Q: The target is a YCII-related domain-containing protein from Sphingomonadales: MLIISLTYVAPVEGVDALLDEHVRWLKRGHEAGHFIAWGRKVPRTGGVIFAHGDRAAVEALASTDPFVANGVAEVEVIEFVPTFAAEGLERLTQ

The starting nanobody, numbered sequentially along its chain, is: EVQLVESGGGLVQPGGSLRLSCAASGRTSNTVGMAWYRQAPGKGRELVAGITVNGIINYADSVKGRFTISRDNAKNTLYLQMNSLRPEDTAVYYCAASVAVPGDSDSRRRITLGYWGQGTLVTVSS

A model of the two together, with the target as the first chain:
């Protein structure tokens, strides 16, 4: 399991200008079987994406985020081993 | 540790074509992707096209259908085929490499545009 952590480094107006492209990118990653859940940080300073895949493949995919490629967000990728998942979420441990 | 050298820029008439090359040397093992950026006079750098190590390609909307990015892995060389050039394509074109580096801890990897070439000038004269 991987976490993609995005941190905005531009004013919110610059982030919002790319939001539609970013959402399309999220949906493509989901359709490809990589992105399984995502959301905004609280307060609104970035986003978090939960991902499946090889670490190198997910890192490459993260580099293509319109936010990252256009310099409005920085990105970190965190790998972890799920040791527990609630009922109905067993796929997180696969 | 990675050196990037662009070539292939020049003067071309509108509607013409150019092929840019970017030779990469040094340690490329932590590279996750490569891209072309451009900077017109008085403007910021903008993404033109990118390709990841596993072959994912993206283009800026302004160049889709006209430009093609490709990579020769055996030669560590990135290419940009630019067709149907317009005066607004005039810029210095930069090759860049994205790398994954350790962040604050071993469990965190930061993706950064860590390496840049010196640029190659493309001029499309009207």
């Amino acid at each position: 399991m991987l976490i993609i952590s995005l941190t905005y480094v531009a004013p919110v107006e610059g982030v919002d200008a790319l939001l539609d492209e970013h959402v399309r990118w999220l949906k493509r990653g989901h359709e490809a079987g990589h992105f399984i859940a995502w959301g905004r940080k609280v307060p609104r300073t970035g986003g978090v994406i939960f991902a499946h895949g090889d670490r190198a493949a997910v890192e490459a995919l993260a580099s293509t985020d319109p936010f990252v490629a256009n310099g409005v967000a920085e990105v970190e990728v965190i790998e972890f081993v799920p040791t527990f998942a609630a009922e109905g979420l067993e796929r997180l441990t696969q | 540790e990675v050196q990037l050298v662009e070539s292939g820029g020049g003067l071309v008439q509108p509607g013409g074509s150019l092929r840019l090359s970017c030779a990469a040397s040094g340690r490329t093992s932590n590279t996750v992707g490569m891209a072309w950026y451009r900077q017109a006079p008085g403007k910021g750098r903008e993404l033109v096209a990118g390709i990841t190590v596993n072959g994912i390609i993206n283009y800026a909307d302004s160049v889709k259908g006209r430009f093609t990015i490709s990579r020769d892995n055996a030669k560590n060389t990135l290419y940009l085929q630019m067709n149907s050039l317009r005066p607004e394509d005039t810029a210095v074109y930069y090759c860049a490499a994205s790398v994954a580096v350790p962040g604050d801890s071993d469990s965190r990897r930061r993706i950064t545009l860590g390496y840049w070439g010196q640029g190659t000038l493309v001029t499309v004269s009207s």

A: All structures and binding changes here are computational predictions, not observations.

Q: The binder's Gly103, in CDR3, has no steady contact with the target. Should Gly103Leu be avoided?

A: No, it boosts predicted binding, and this mutant becomes the current lead. Leu103 rests against Glu76 on a target strand, and the binder's Arg110 gains a salt bridge to that glutamate. The added side chain may help settle the loop against the strand.

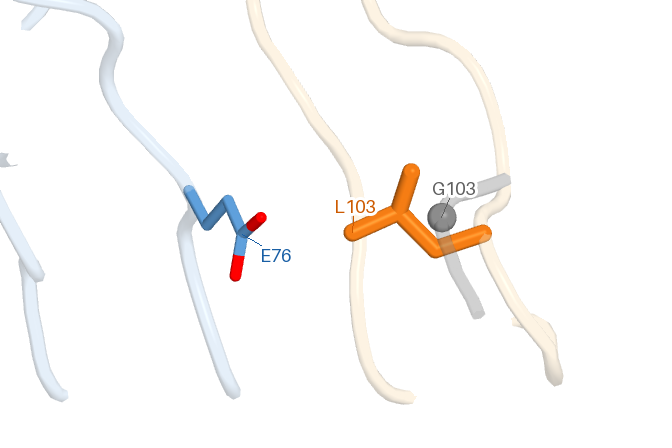
Gly103Leu beside target Glu76, with the old side chain gray, the new one orange and target residues blue. The close-ups each come from a single predicted structure, whose polar contacts are dashed; a bond that most other predictions lack is treated as absent in the text.

Q: Arg109 in CDR3 forms a salt bridge with target Glu59, lies against the like-charged Arg55 and shares a backbone hydrogen bond with Val77. Gain, loss or no change from Arg109Val?

A: A large predicted loss. The mutant cannot be placed reliably on the target, so no contacts explain it. This particular design may depend on arginine to hold its position.

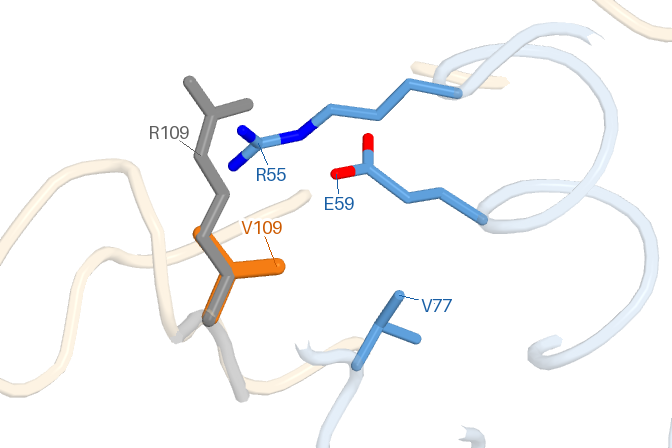
Arg109Val with target Arg55, Glu59 and Val77.

Q: Does a small polar replacement for that arginine, Arg109Asn, enhance binding?

A: No, it reduces modelled binding. Asn109 keeps the backbone bond and hydrogen-bonds to target Glu59, but the binder shifts, making new contacts elsewhere while its framework Tyr37 loses a hydrogen bond to target Ala69. Without the salt bridge, this design seems less firmly seated.

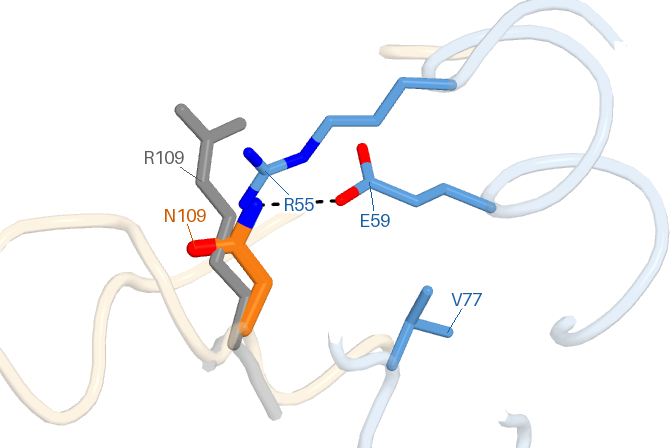
Arg109Asn with target Arg55, Glu59 and Val77.

Q: Val32 in CDR1 just grazes the target's helical Glu59, Ala60 and Ser63. Should I expect Val32Gln to boost binding?

A: No, expect a decline. Gln32 meets target Ala56 and Ala60 and hydrogen-bonds to Glu59. These added contacts don't explain the loss, though partly burying an amide may cost more than it returns.

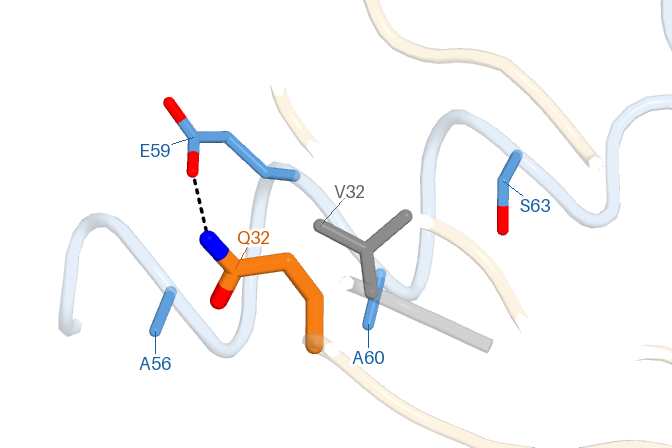
Val32Gln with target Ala56, Glu59, Ala60 and Ser63.

Q: Asp106 in CDR3 holds target Arg55 through a salt bridge and a backbone hydrogen bond. Should Asp106Tyr be avoided?

A: Yes, predicted binding drops sharply. Tyr106 finds no lasting partner, although the binder's Ser107 picks up a backbone bond to Arg55. The trouble may be fitting a bulky ring into this loop, more than losing the charge.

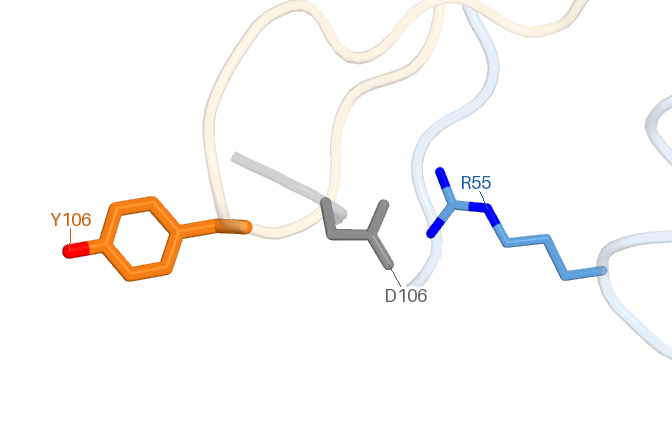
Asp106Tyr beside target Arg55.

Q: Gly33 in CDR1 makes no consistent target contact. Gain, loss or no change from Gly33Arg?

A: A predicted gain, so it joins Gly103Leu in the current lead. Arg33 lies against target Ser63 and Thr64, and the binder's Asp61 is no longer near the like-charged target Glu21. A long, flexible, polar side chain probably suits this helix surface, which glycine cannot reach.

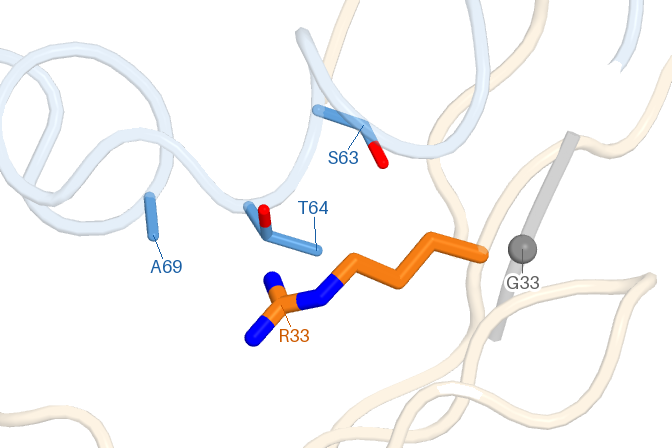
Gly33Arg with target Ser63, Thr64 and Ala69.

Q: In this lead, Arg109 still contacts target Arg55, Glu59 and Val77. Does Arg109Val enhance binding here?

A: No, computed binding is essentially unaltered, and the lead keeps arginine. Val109 sits against Glu59 and preserves the backbone bond to Val77. Since the same mutation is so damaging without Arg33, that extra foothold plausibly makes the salt bridge dispensable.

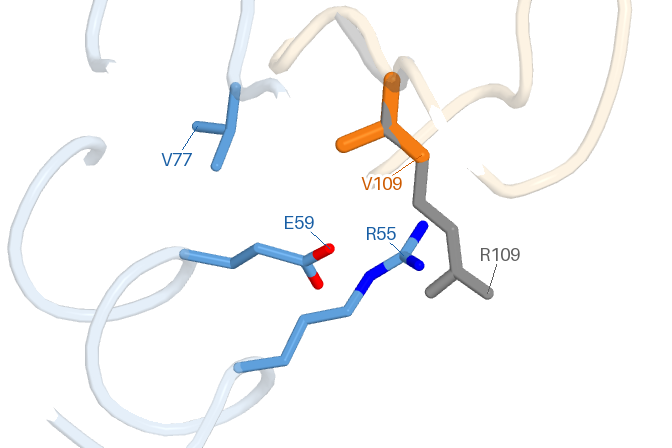
Arg109Val alongside target Arg55, Glu59 and Val77.

Q: Asn58 in CDR2 brushes target Thr64, while the binder's Val32 and Arg109 have their earlier contacts. Should I expect a boost from Val32Lys+Asn58Thr+Arg109Tyr?

A: No, expect a steep decline. Lys32 forms a salt bridge with target Glu59, and Thr58 has no steady contact. Tyr109 hydrogen-bonds to target Arg55 and keeps the backbone bond, but lacks arginine's pairing with Glu59. This mutant alone cannot apportion the blame.

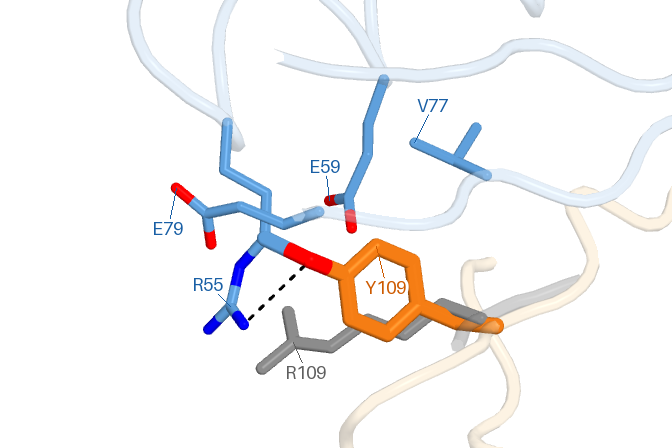
Arg109Tyr with target Arg55, Glu59, Val77 and Glu79.

Q: Leu113 in CDR3 lightly touches target Val68 and Ala69. Should Leu113Gln be avoided?

A: Yes, predicted binding falls steeply, with no dependable bound arrangement. Such light contacts hardly explain that. Perhaps a hydrophobic residue here supports the shape of CDR3 itself.

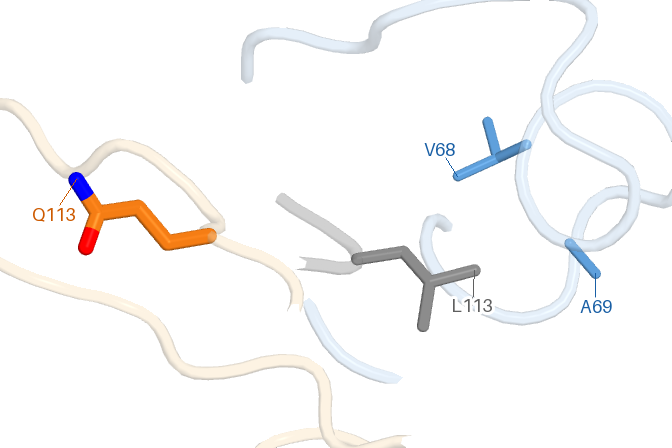
Leu113Gln overlaid on the earlier design's pose, with target Val68 and Ala69.

Q: Arg33 rests on target Ser63 and Thr64, CDR2's Asn54 skims Ala57 and Ala60, and Leu113 borders Val68 and Ala69. Gain, loss or no change from Arg33Lys+Asn54Leu+Leu113Arg?

A: A large computed loss, with no trustworthy placement on the target. Another polar residue at 113 is a reasonable suspect, but none of the three mutations is isolated.

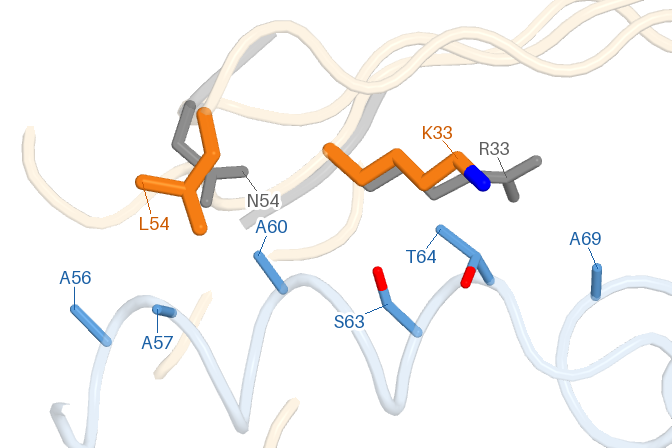
Arg33Lys+Asn54Leu overlaid on the earlier design's pose, with target Ala57, Ala60, Ser63 and Thr64.

Q: Ile56 in CDR2 only just reaches target Leu61 and Thr64. Does Ile56Met enhance binding?

A: No, predicted binding is about the same, so isoleucine stays. Met56 nestles against target Ala60 and Leu61, but the cost of ordering a more flexible side chain may cancel the closer fit.

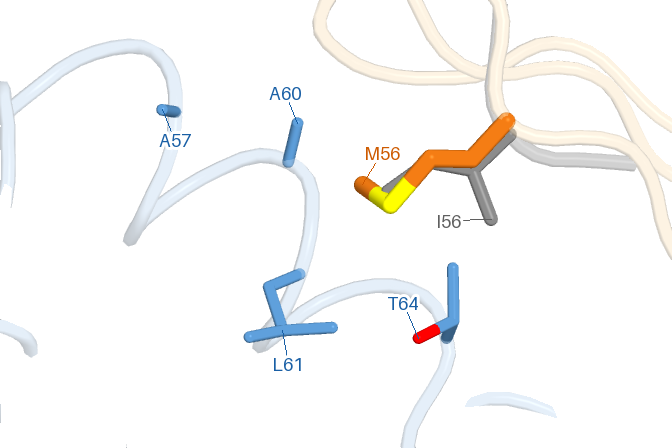
Ile56Met with target Ala57, Ala60, Leu61 and Thr64.

Q: Back to Arg109, which pairs with target Glu59 beside Arg55. Should I expect Arg109Tyr alone to boost binding?

A: No, expect a decline. Tyr109 keeps the contacts with target Arg55 and Val77, but the salt bridge goes, as does the backbone bond between binder Ser107 and target Glu79. Since this lead tolerates valine, the ring probably disturbs the neighbouring loop.

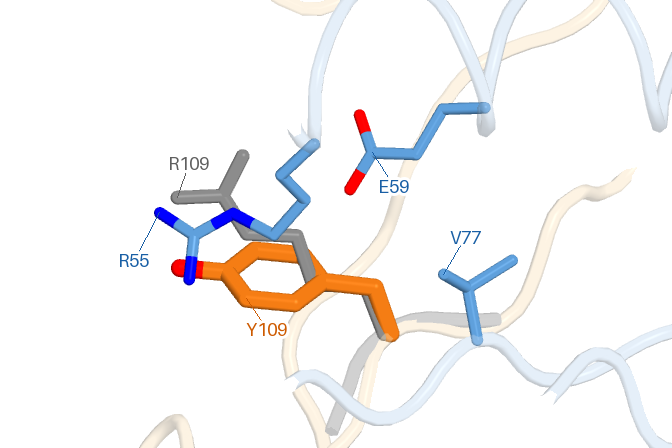
Arg109Tyr with target Arg55, Glu59 and Val77.

Q: The binder's Arg33 lies along target Ser63 and Thr64. Should Arg33Phe be avoided?

A: Yes, modelled binding drops greatly. Phe33 touches the same two residues, and the binder's Val32 and Asn54 even gain contacts. The likely problem is chemistry, since a rigid, nonpolar ring offers these polar residues no conventional hydrogen bonds.

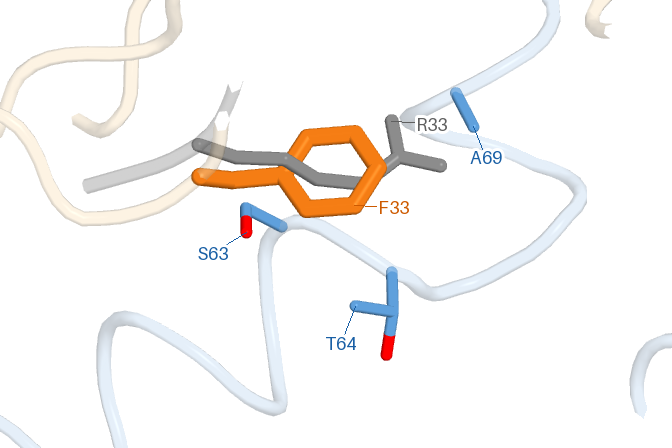
Arg33Phe with target Ser63, Thr64 and Ala69.

Q: Ser107 in CDR3 bonds backbone to backbone with target Glu79. Gain, loss or no change from Ser107Met?

A: A large predicted loss, and the complex is too uncertain to read contacts from. A small side chain may be needed for the loop shape that presents this backbone to the strand.

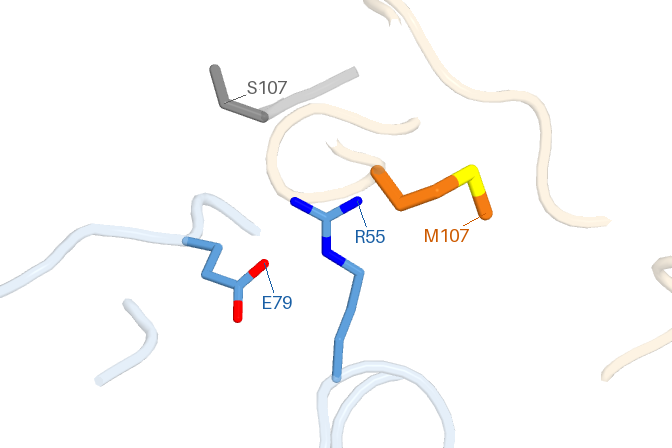
Ser107Met overlaid on the earlier design's pose, with target Arg55 and Glu79.

Q: Within CDR3, Ser98 grazes target Ser63, Asp106 pairs with Arg55, and Leu113 brushes Val68 and Ala69. Does Ser98Ile+Asp106Gly+Leu113Ile enhance binding?

A: Yes, it enhances predicted binding, and all three enter the current lead. Ile98 still only grazes Ser63, Gly106 and Ile113 make no steady target contact, and the binder's Arg33 gains a hydrogen bond to Ser63's backbone. The loop may sit more comfortably, but no single mutation can take the credit.

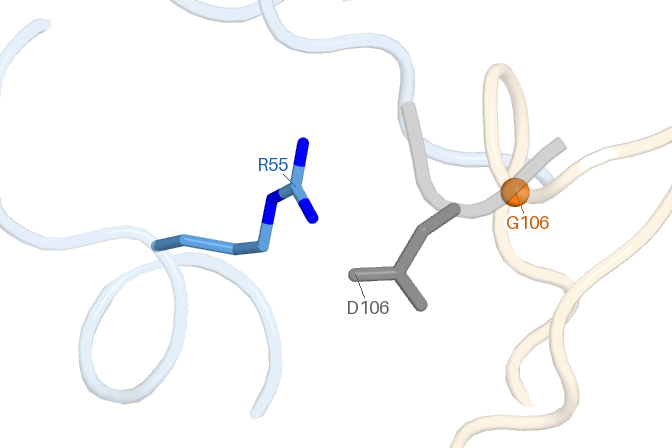
Asp106Gly beside target Arg55.

Q: Arg33 now has that hydrogen bond as well as its contacts with target Ser63 and Thr64. Should I expect Arg33Gln to boost binding?

A: No, expect little change, so arginine stays. Gln33 hydrogen-bonds to both the backbone and the side chain of Ser63, suggesting that reach and hydrogen bonding matter more here than charge.

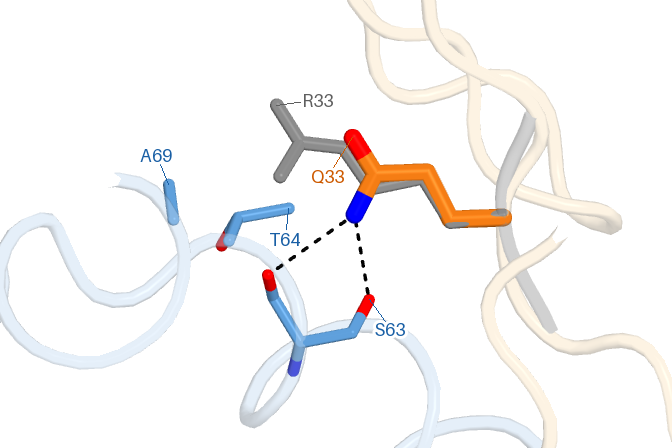
Arg33Gln with target Ser63, Thr64 and Ala69.

Q: Which design is best overall?

A: The one carrying Gly33Arg+Ser98Ile+Gly103Leu+Asp106Gly+Leu113Ile. It has a confidently modelled interface and is predicted to bind far better than the start: EVQLVESGGGLVQPGGSLRLSCAASGRTSNTVRMAWYRQAPGKGRELVAGITVNGIINYADSVKGRFTISRDNAKNTLYLQMNSLRPEDTAVYYCAAIVAVPLDSGSRRRITIGYWGQGTLVTVSS

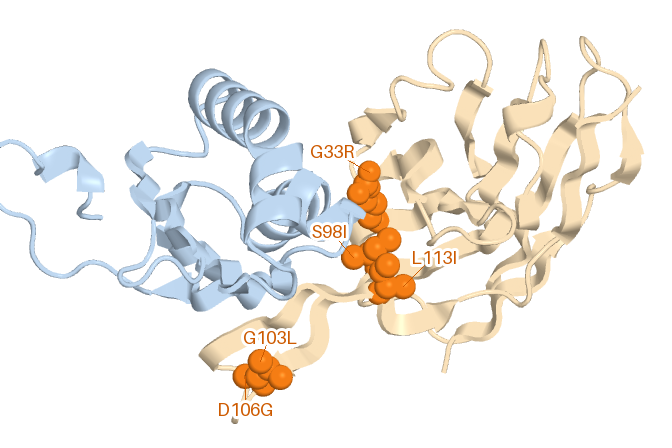
The final complex, with the target pale blue, the binder pale orange and side chains that differ from the start as orange spheres.

Q: What does this target want from a binder?

A: The predictions favor a CDR3 that runs along the target's strand, with binder positions 109 and 111 bonding through their backbones to Val77 and Val75. Ile111 adds hydrophobic contact, while Arg108, Arg110 and Leu103 surround target Glu76 with two salt bridges and a nonpolar side chain. Arginine is the safest choice at 109, though valine is tolerated once Arg33 is present.

On the helical side, they favor a long hydrogen-bonding residue at binder position 33, arginine or glutamine, facing target Ser63. The binder's Tyr37 and Thr52 add contacts with Ala69 and Ala60. Position 107 appears best kept small and 113 hydrophobic, while 106 can be glycine, at least alongside Ile98 and Ile113.

They disfavor the aromatic replacements at 33, 106 and 109, methionine at 107, and glutamine at 32 or 113. Extra contacts alone do not ensure better predicted binding.